A minibinder against a histidine kinase

The starting design was a 65-residue helical minibinder. It sat against its target, a histidine kinase, mainly through its second and third helices and the loop between them.

Target sequence, possibly a single domain of the protein: MLAKDAPAAAAASASEHAPDPRVKRLLDKLKYKYEVDEDGDYKLVFDLDDDDEDEKKGRSQLVYVRSPVFDYGSHEVREVWAPAYKAKSDEFPAKVANRLLEASQESKLGGWAKQGQYAVFVIKVATNASAEQLDDAINAAIQSADQMEAELTPGKDEF

Starting design: QDVEDLSDEERRELVEQILIPEVRKRLKGHVEADLFLIKYRQNGGAPSQIMLVRFLRYMQQELAQ

Predicted starting complex, target first:
């Protein structure tokens, strides 16, 4: 299950699943293609293929701009999510968990969270963020998730 | 003229005719250039004015070194 397959209790009502039009406005201004999912979140897909002759087609990265808003003091934020790893069990191997903690300290924007079996890169973005600030969060999500996925599950040559 | 005045097709032509060749020539392997190309391909159309202006600024800084 990807991070977006959270338990049904998290998707309790239709009003709690309403897509936030402020996100739509920014994504439309940035000209990103997106689908609104059943949770009211904005799902973006990025094709990671390049022109390298040895590169295999079909690699992609999911990025979600989530509609829910969270408050802490003067901060009102939403989250950008990019999943990159699914453990074989409910626990991450210790080496993976430690690497994710280290990567979070190294990250300039956002950090890694465990969501059940998934490692998800999470950036908190102010609800009044500009299109440029949201785009920065999307960039961080793409780069961080792609880099970590390659590191943790390398394409057959283990690094 | 100002990048903000370009049509969608003019922005696409700028990317295809100028920016992509320059990336391949001088910025291959740079994360910011890779991200720009990924985002450019994402919607199958022209880049937003925001995306283009930001990438042009990046290129100017990087190629001035």
């Amino acid at each position: 299950m990807l991070a977006k397959d959270a338990p049904a209790a998290a998707a309790a009502s239709a009003s709690e699943h309403a897509p936030d039009p402020r996100v739509k406005r920014l994504l439309d201004k940035l000209k990103y293609k997106y689908e609104v999912d059943e949770d009211g979140d904005y799902k973006l897909v990025f094709d990671l293929d390049d022109d390298d002759e040895d590169e295999k087609k079909g690699r992609s990265q999911l990025v979600y701009v989530r509609s829910p808003v969270f408050d802490y003091g003067s901060h009102e934020v939403r989250e950008v999510w990019a999943p990159a790893y699914k453990a074989k069990s409910d626990e991450f191997p210790a080496k993976v968990a430690n690497r994710l903690l280290e990567a979070s300290q190294e990250s300039k924007l956002g950090g890694w969270a465990k969501q059940g079996q998934y490692a998800v890169f999470v950036i908190k973005v102010a609800t009044n963020a500009s299109a440029e600030q949201l785009d920065d969060a999307i960039n961080a999500a793409i780069q961080s998730a792609d880099q970590m996925e390659a590191e943790l599950t390398p394409g057959k040559d283990e690094f | 003229q100002d990048v903000e005045d370009l049509s969608d097709e003019e922005r696409r032509e700028l990317v295809e005719q100028i920016l992509i060749p320059e990336v391949r020539k001088r910025l291959k392997g740079h994360v910011e250039a890779d991200l720009f190309l990924i985002k450019y391909r994402q919607n199958g159309g022209a880049p937003s004015q925001i995306m283009l202006v930001r990438f042009l600024r990046y290129m100017q800084q990087e190629l001035a070194q």

Every structure and outcome described here was computed, and none was measured in a laboratory.

On binder helix 2, Leu35 and Ile38 lay against a hydrophobic patch formed by target Phe46, Leu48 and Ile142, while Arg41 and Gln42 hydrogen-bonded to the target's backbone. Binder Lys39 and Arg54 faced an acidic target helix carrying Glu132, Asp135 and Asp136. Binder Asn43, Ser48 and Ile50 covered the target from Lys29 to Lys31. Each variant below carried one binder mutation and was compared with the working design, the best one up to that point.

1. Val31→Pro, in helix 2, ranked better and became the working design. Valine had rested against target Gln143; proline only grazed it, and binder Leu35 picked up that contact. Proline restricts the backbone and is often tolerated near the start of a helix, so it may have helped seat helix 2.

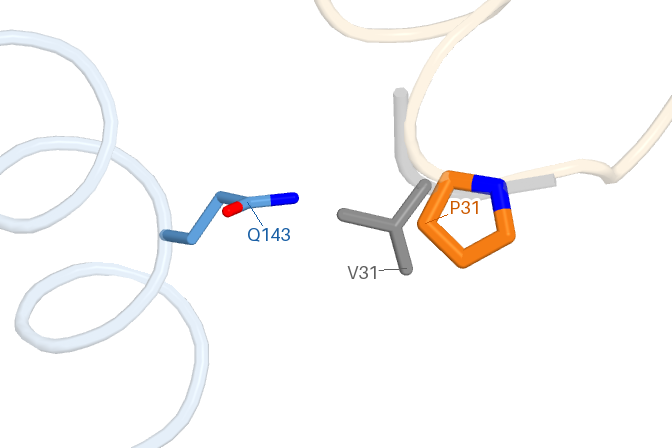
Val31→Pro beside target Gln143, with the old side chain in gray, the new one in orange and the target in blue. In every panel, a dashed line is a polar contact in that particular model; some don't hold up in repeat predictions, and the text doesn't count them.

2. Gln42→Asn, in helix 2, ranked far worse. The shorter amide kept the hydrogen bonds to the backbone of target Lys33 and Val45 and still touched Phe46, but no longer lay against Tyr32 and Lys33. Glutamine's extra methylene probably let it make those bonds while fitting the surrounding surface.

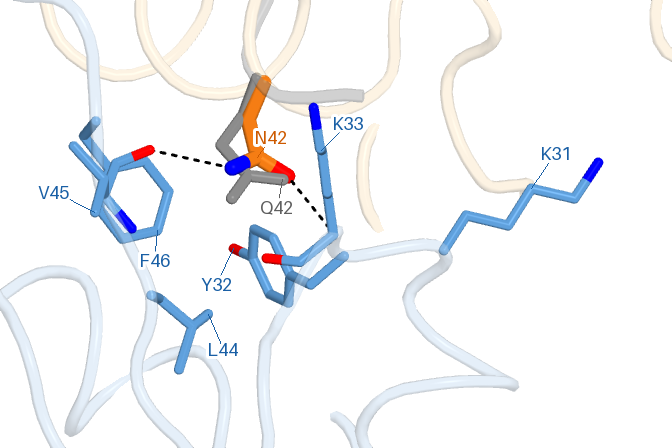
Gln42→Asn with target Tyr32, Lys33, Val45 and Phe46.

3. With Lys39→Arg, in helix 2, computed binding went down. Arginine kept the salt bridge to target Asp135 and the hydrogen bond to Asn139, and added a hydrogen bond to Tyr32. Other contacts appeared elsewhere, although binder Lys28 lost a salt bridge to target Asp52. The contacts did not clearly explain the drop.

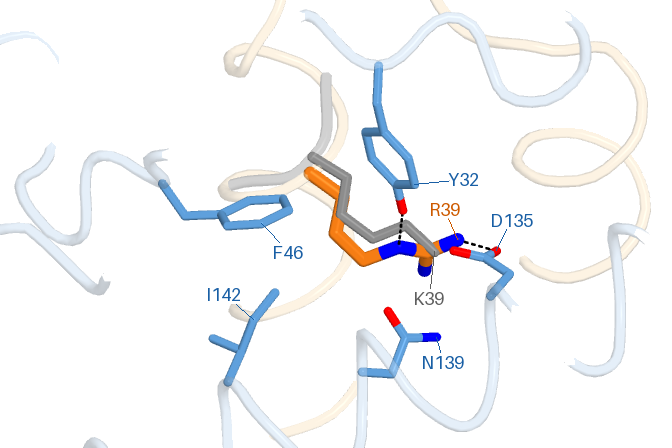
Lys39→Arg among target Tyr32, Asp135 and Asn139.

4. Gln42→Met was predicted to bind far more weakly. The binder could no longer be placed with confidence. Methionine is about as long as glutamine but has no amide to pair with the backbone of target Lys33 and Val45, which suggested that length alone was insufficient.

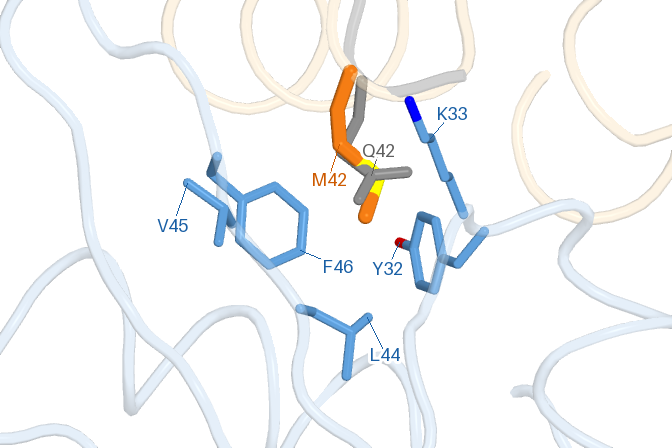
Gln42→Met with target Lys33, Val45 and Phe46.

5. Ile50→Trp, in helix 3, ranked far worse. Isoleucine had nestled against target Lys29 and Leu30, whereas the variant had no reliable binding arrangement. The indole ring was probably too large to fit against this target helix.

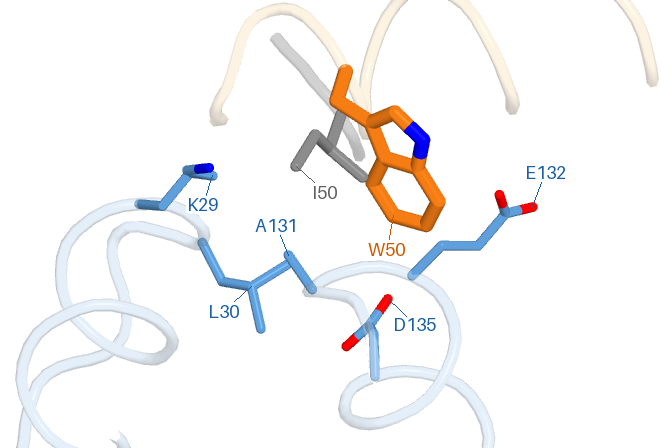
Ile50→Trp near target Lys29, Leu30 and Glu132.

6. Ala46→Val, in the binder's loop, left the ranking about the same and was not kept. Both side chains merely brushed target Lys31, so the added hydrophobic bulk apparently had little to engage. New contacts from binder Asn43 to target Lys33 and from binder Ile50 to target Glu132 brought no evident benefit.

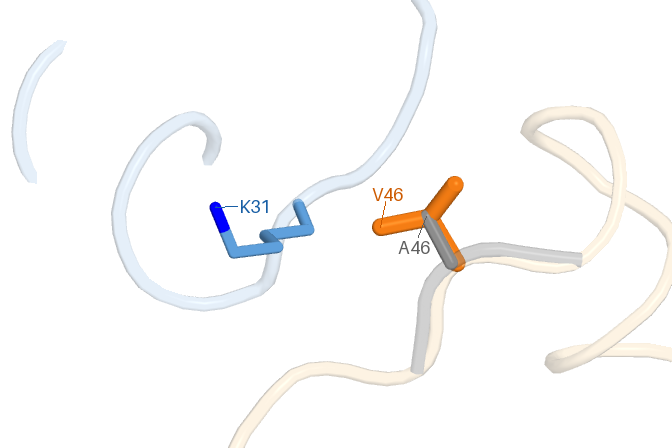
Ala46→Val beside target Lys31.

7. Ile38→Phe, in helix 2, sent computed binding sharply down. Isoleucine had touched both target Phe46 and Leu48, but the ring kept only Leu48. A rigid aromatic group seemed to fit this space poorly, and a new salt bridge from binder Arg41 to target Asp51 did not compensate.

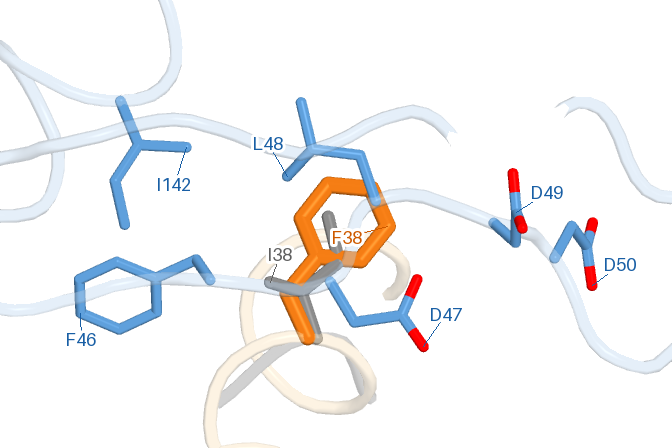
Ile38→Phe with target Phe46, Leu48 and Ile142.

8. Ser48→Tyr, in the loop before helix 3, ranked far worse. Serine had hydrogen-bonded to the backbone of target Leu30 and sat close against Leu30 and Lys31; with tyrosine, the binder's position became uncertain. Tyrosine also has a hydroxyl, but probably held it too far out to make the same bond.

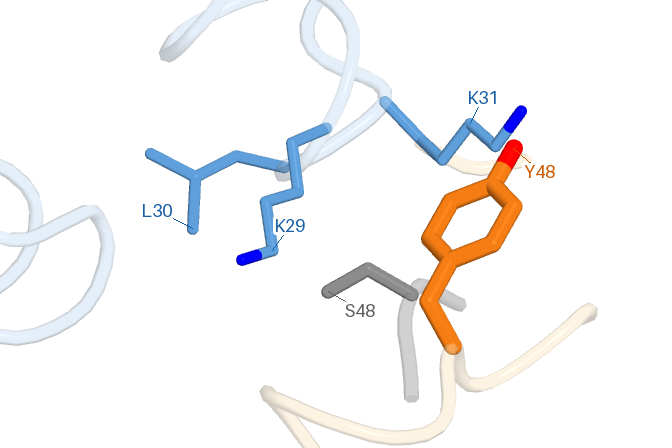
Ser48→Tyr beside target Lys29, Leu30 and Lys31.

9. For Gln42→Trp, predicted binding was much weaker. No dependable complex emerged. A bulky indole was unlikely to fit where glutamine had met target Tyr32, Lys33 and Phe46, and it could not both donate and accept hydrogen bonds as the amide could.

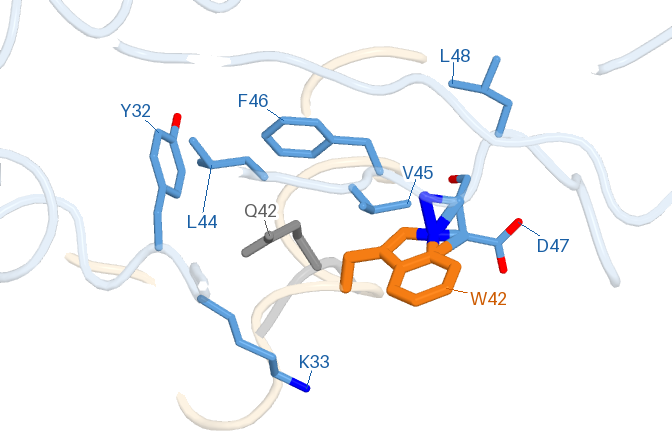
Gln42→Trp among target Tyr32, Lys33, Val45 and Phe46.

10. Ser48→Met ranked worse. Methionine gave up the hydrogen bond to the backbone of target Leu30 and found no consistent contact of its own. Together with the tyrosine result, this suggested that the loop needed a small polar residue to approach the target closely.

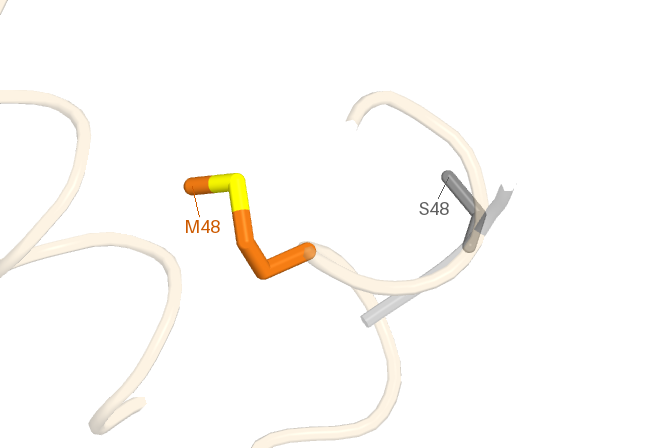
Ser48→Met, with the old binder overlaid on the new pose and no target residue near enough to draw.

11. Computed binding fell with Ile38→Asp. Aspartate still touched target Leu48 but lost Phe46, which binder Lys39 now contacted. A carboxylate was probably costly beside these hydrophobic residues, and may also have been repelled by nearby target Asp47 and Asp49.

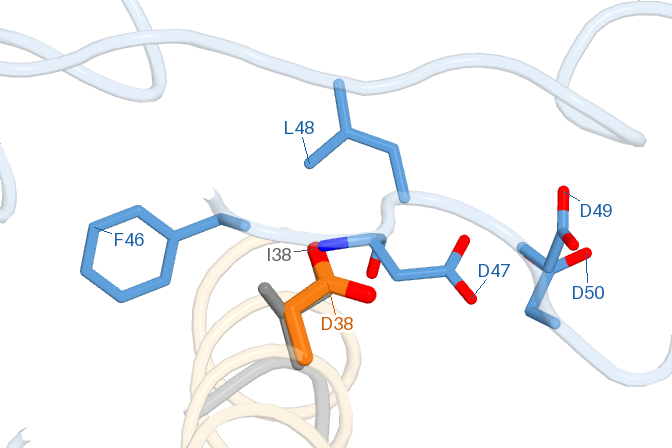
Ile38→Asp with target Phe46, Asp47, Leu48 and Asp49.

12. Arg41→Tyr, in helix 2, was predicted to bind more weakly. Arginine had hydrogen-bonded to the backbone of target Asp47 and Asp49, while tyrosine only skimmed Asp51. Binder Ser48 also lost its bond to target Leu30. A neutral ring appeared to be a poor substitute for a flexible, positively charged donor against this acidic loop.

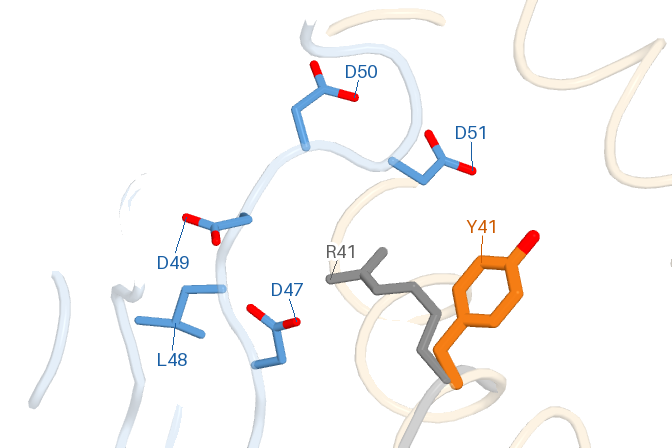
Arg41→Tyr along target Asp47, Asp49 and Asp51.

13. Gln42→Arg ranked far worse. The prediction did not settle on a trustworthy placement. Arginine is longer than glutamine and its side chain donates hydrogen bonds without accepting them, so it probably could not match the backbone of target Lys33 and Val45. Its charge may also have been unwelcome beside that lysine.

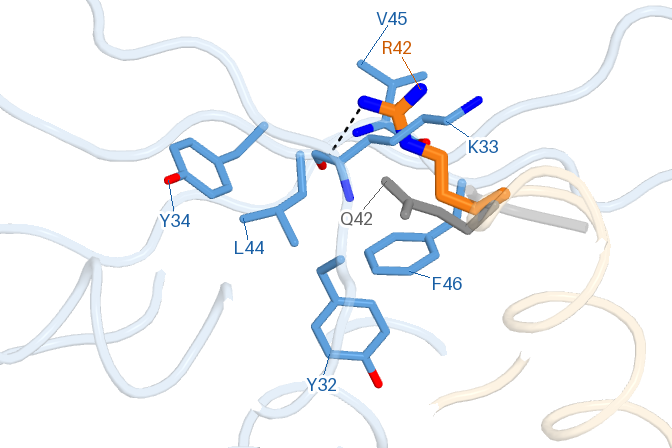
Gln42→Arg with target Tyr32, Lys33, Val45 and Phe46.

14. Leu35→Phe, in helix 2, lowered computed binding greatly. The ring kept leucine's contacts with target Ile142 and Gln143 but lost Asn139, and the salt bridge from binder Lys28 to target Asp52 disappeared. The larger, flatter side chain may have disturbed how the binder and target helices met.

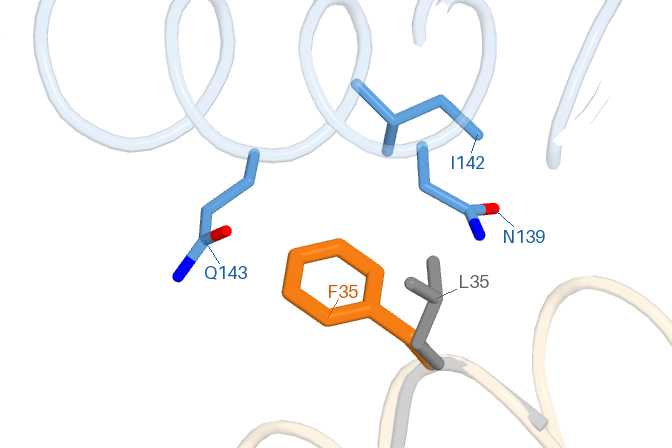
Leu35→Phe against target Asn139, Ile142 and Gln143.

15. Lys39→Leu was predicted to bind far more weakly. The modelled complex was too uncertain to yield contacts. Leucine could supply neither lysine's salt bridge to target Asp135 nor its hydrogen bond to Asn139, a likely reason for the loss.

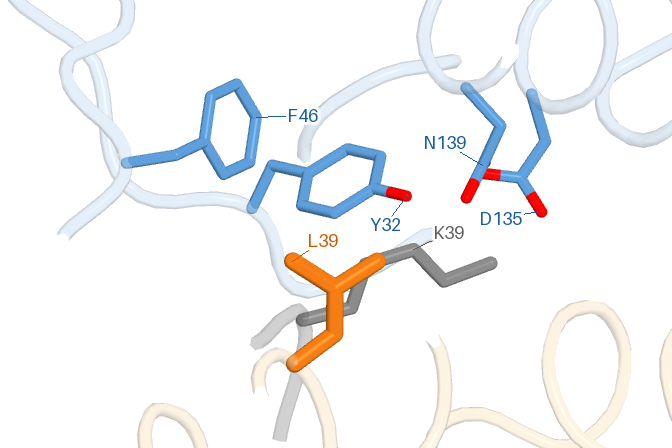
Lys39→Leu among target Tyr32, Phe46, Asp135 and Asn139.

16. Ile38→Ala ranked better and joined Pro31 in the working design. Alanine made only glancing contact with target Phe46, Asp47 and Leu48, but binder Lys39 now lay against target Phe46, and binder Arg41 formed a salt bridge with target Asp51. Binder Gln42 lost its contact with target Tyr32. Each gain had also appeared with either aspartate or phenylalanine at this position, so neither alone explained the improvement. A small, uncharged residue may have allowed both without crowding or a buried charge.

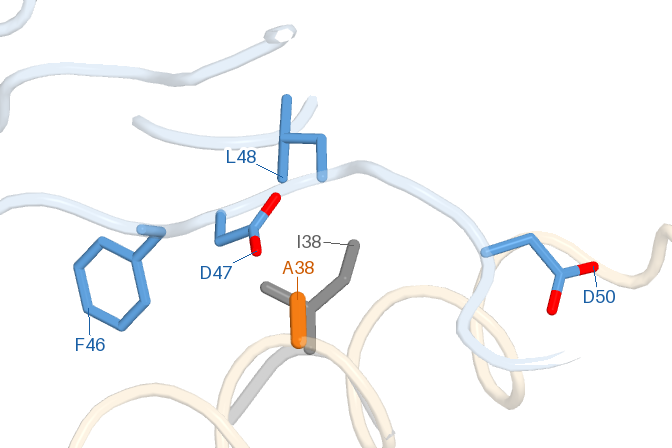
Ile38→Ala with target Phe46, Asp47 and Leu48.

17. With Arg54→His, in helix 3, computed binding went down. Arginine had formed salt bridges with target Asp135 and Asp136 and a hydrogen bond to the backbone of Glu132; histidine scarcely reached Asp136 and Asn139. Binder Arg41 also lost its bridge to target Asp51. Shorter and mostly neutral, histidine seemed ill suited to this acidic surface.

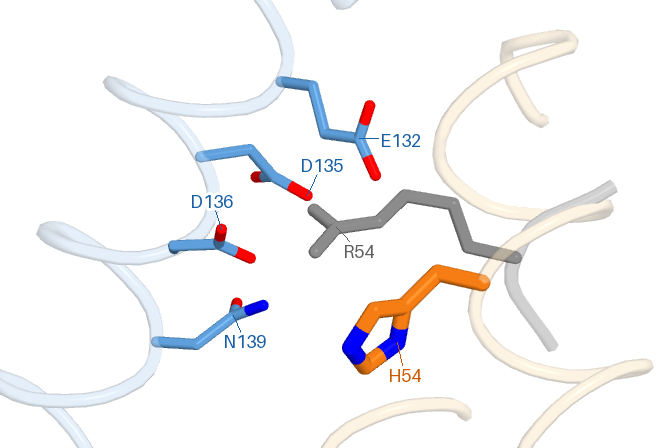
Arg54→His facing target Glu132, Asp135, Asp136 and Asn139.

The best design combined Val31→Pro and Ile38→Ala. It ranked far better than the starting design, and its interface was predicted with confidence.

Final design: QDVEDLSDEERRELVEQILIPEVRKRLKGHPEADLFLAKYRQNGGAPSQIMLVRFLRYMQQELAQ

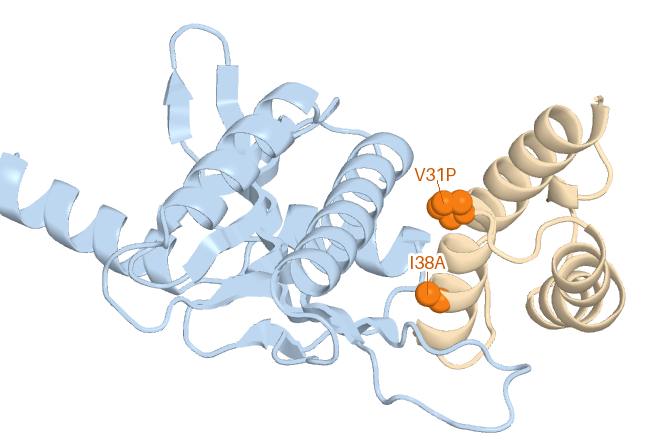
The final complex, with the target in pale blue, the binder in pale orange and the side chains from Val31→Pro and Ile38→Ala as orange spheres.

The predictions favored a binder that met the target's exposed backbone with polar side chains of suitable length. Binder position 42 needed glutamine against target Lys33 and Val45, since shorter, nonpolar, aromatic and basic replacements all ranked far worse. Binder position 48 favored a small serine against target Leu30. The acidic surfaces called for long, positive side chains on the binder: Lys39 at target Asp135, where even arginine did less well, Arg41 along the loop carrying target Asp49 and Asp51, and Arg54 at target Asp135 and Asp136.

At the nonpolar contacts, the predictions favored aliphatic Leu35 and Ile50, a small alanine at binder position 38 and proline at position 31. The changes to avoid were aromatic bulk at binder positions 35, 38, 42, 48 and 50, a negative charge at 38, and removal of the positive side chains at 39, 41 and 54.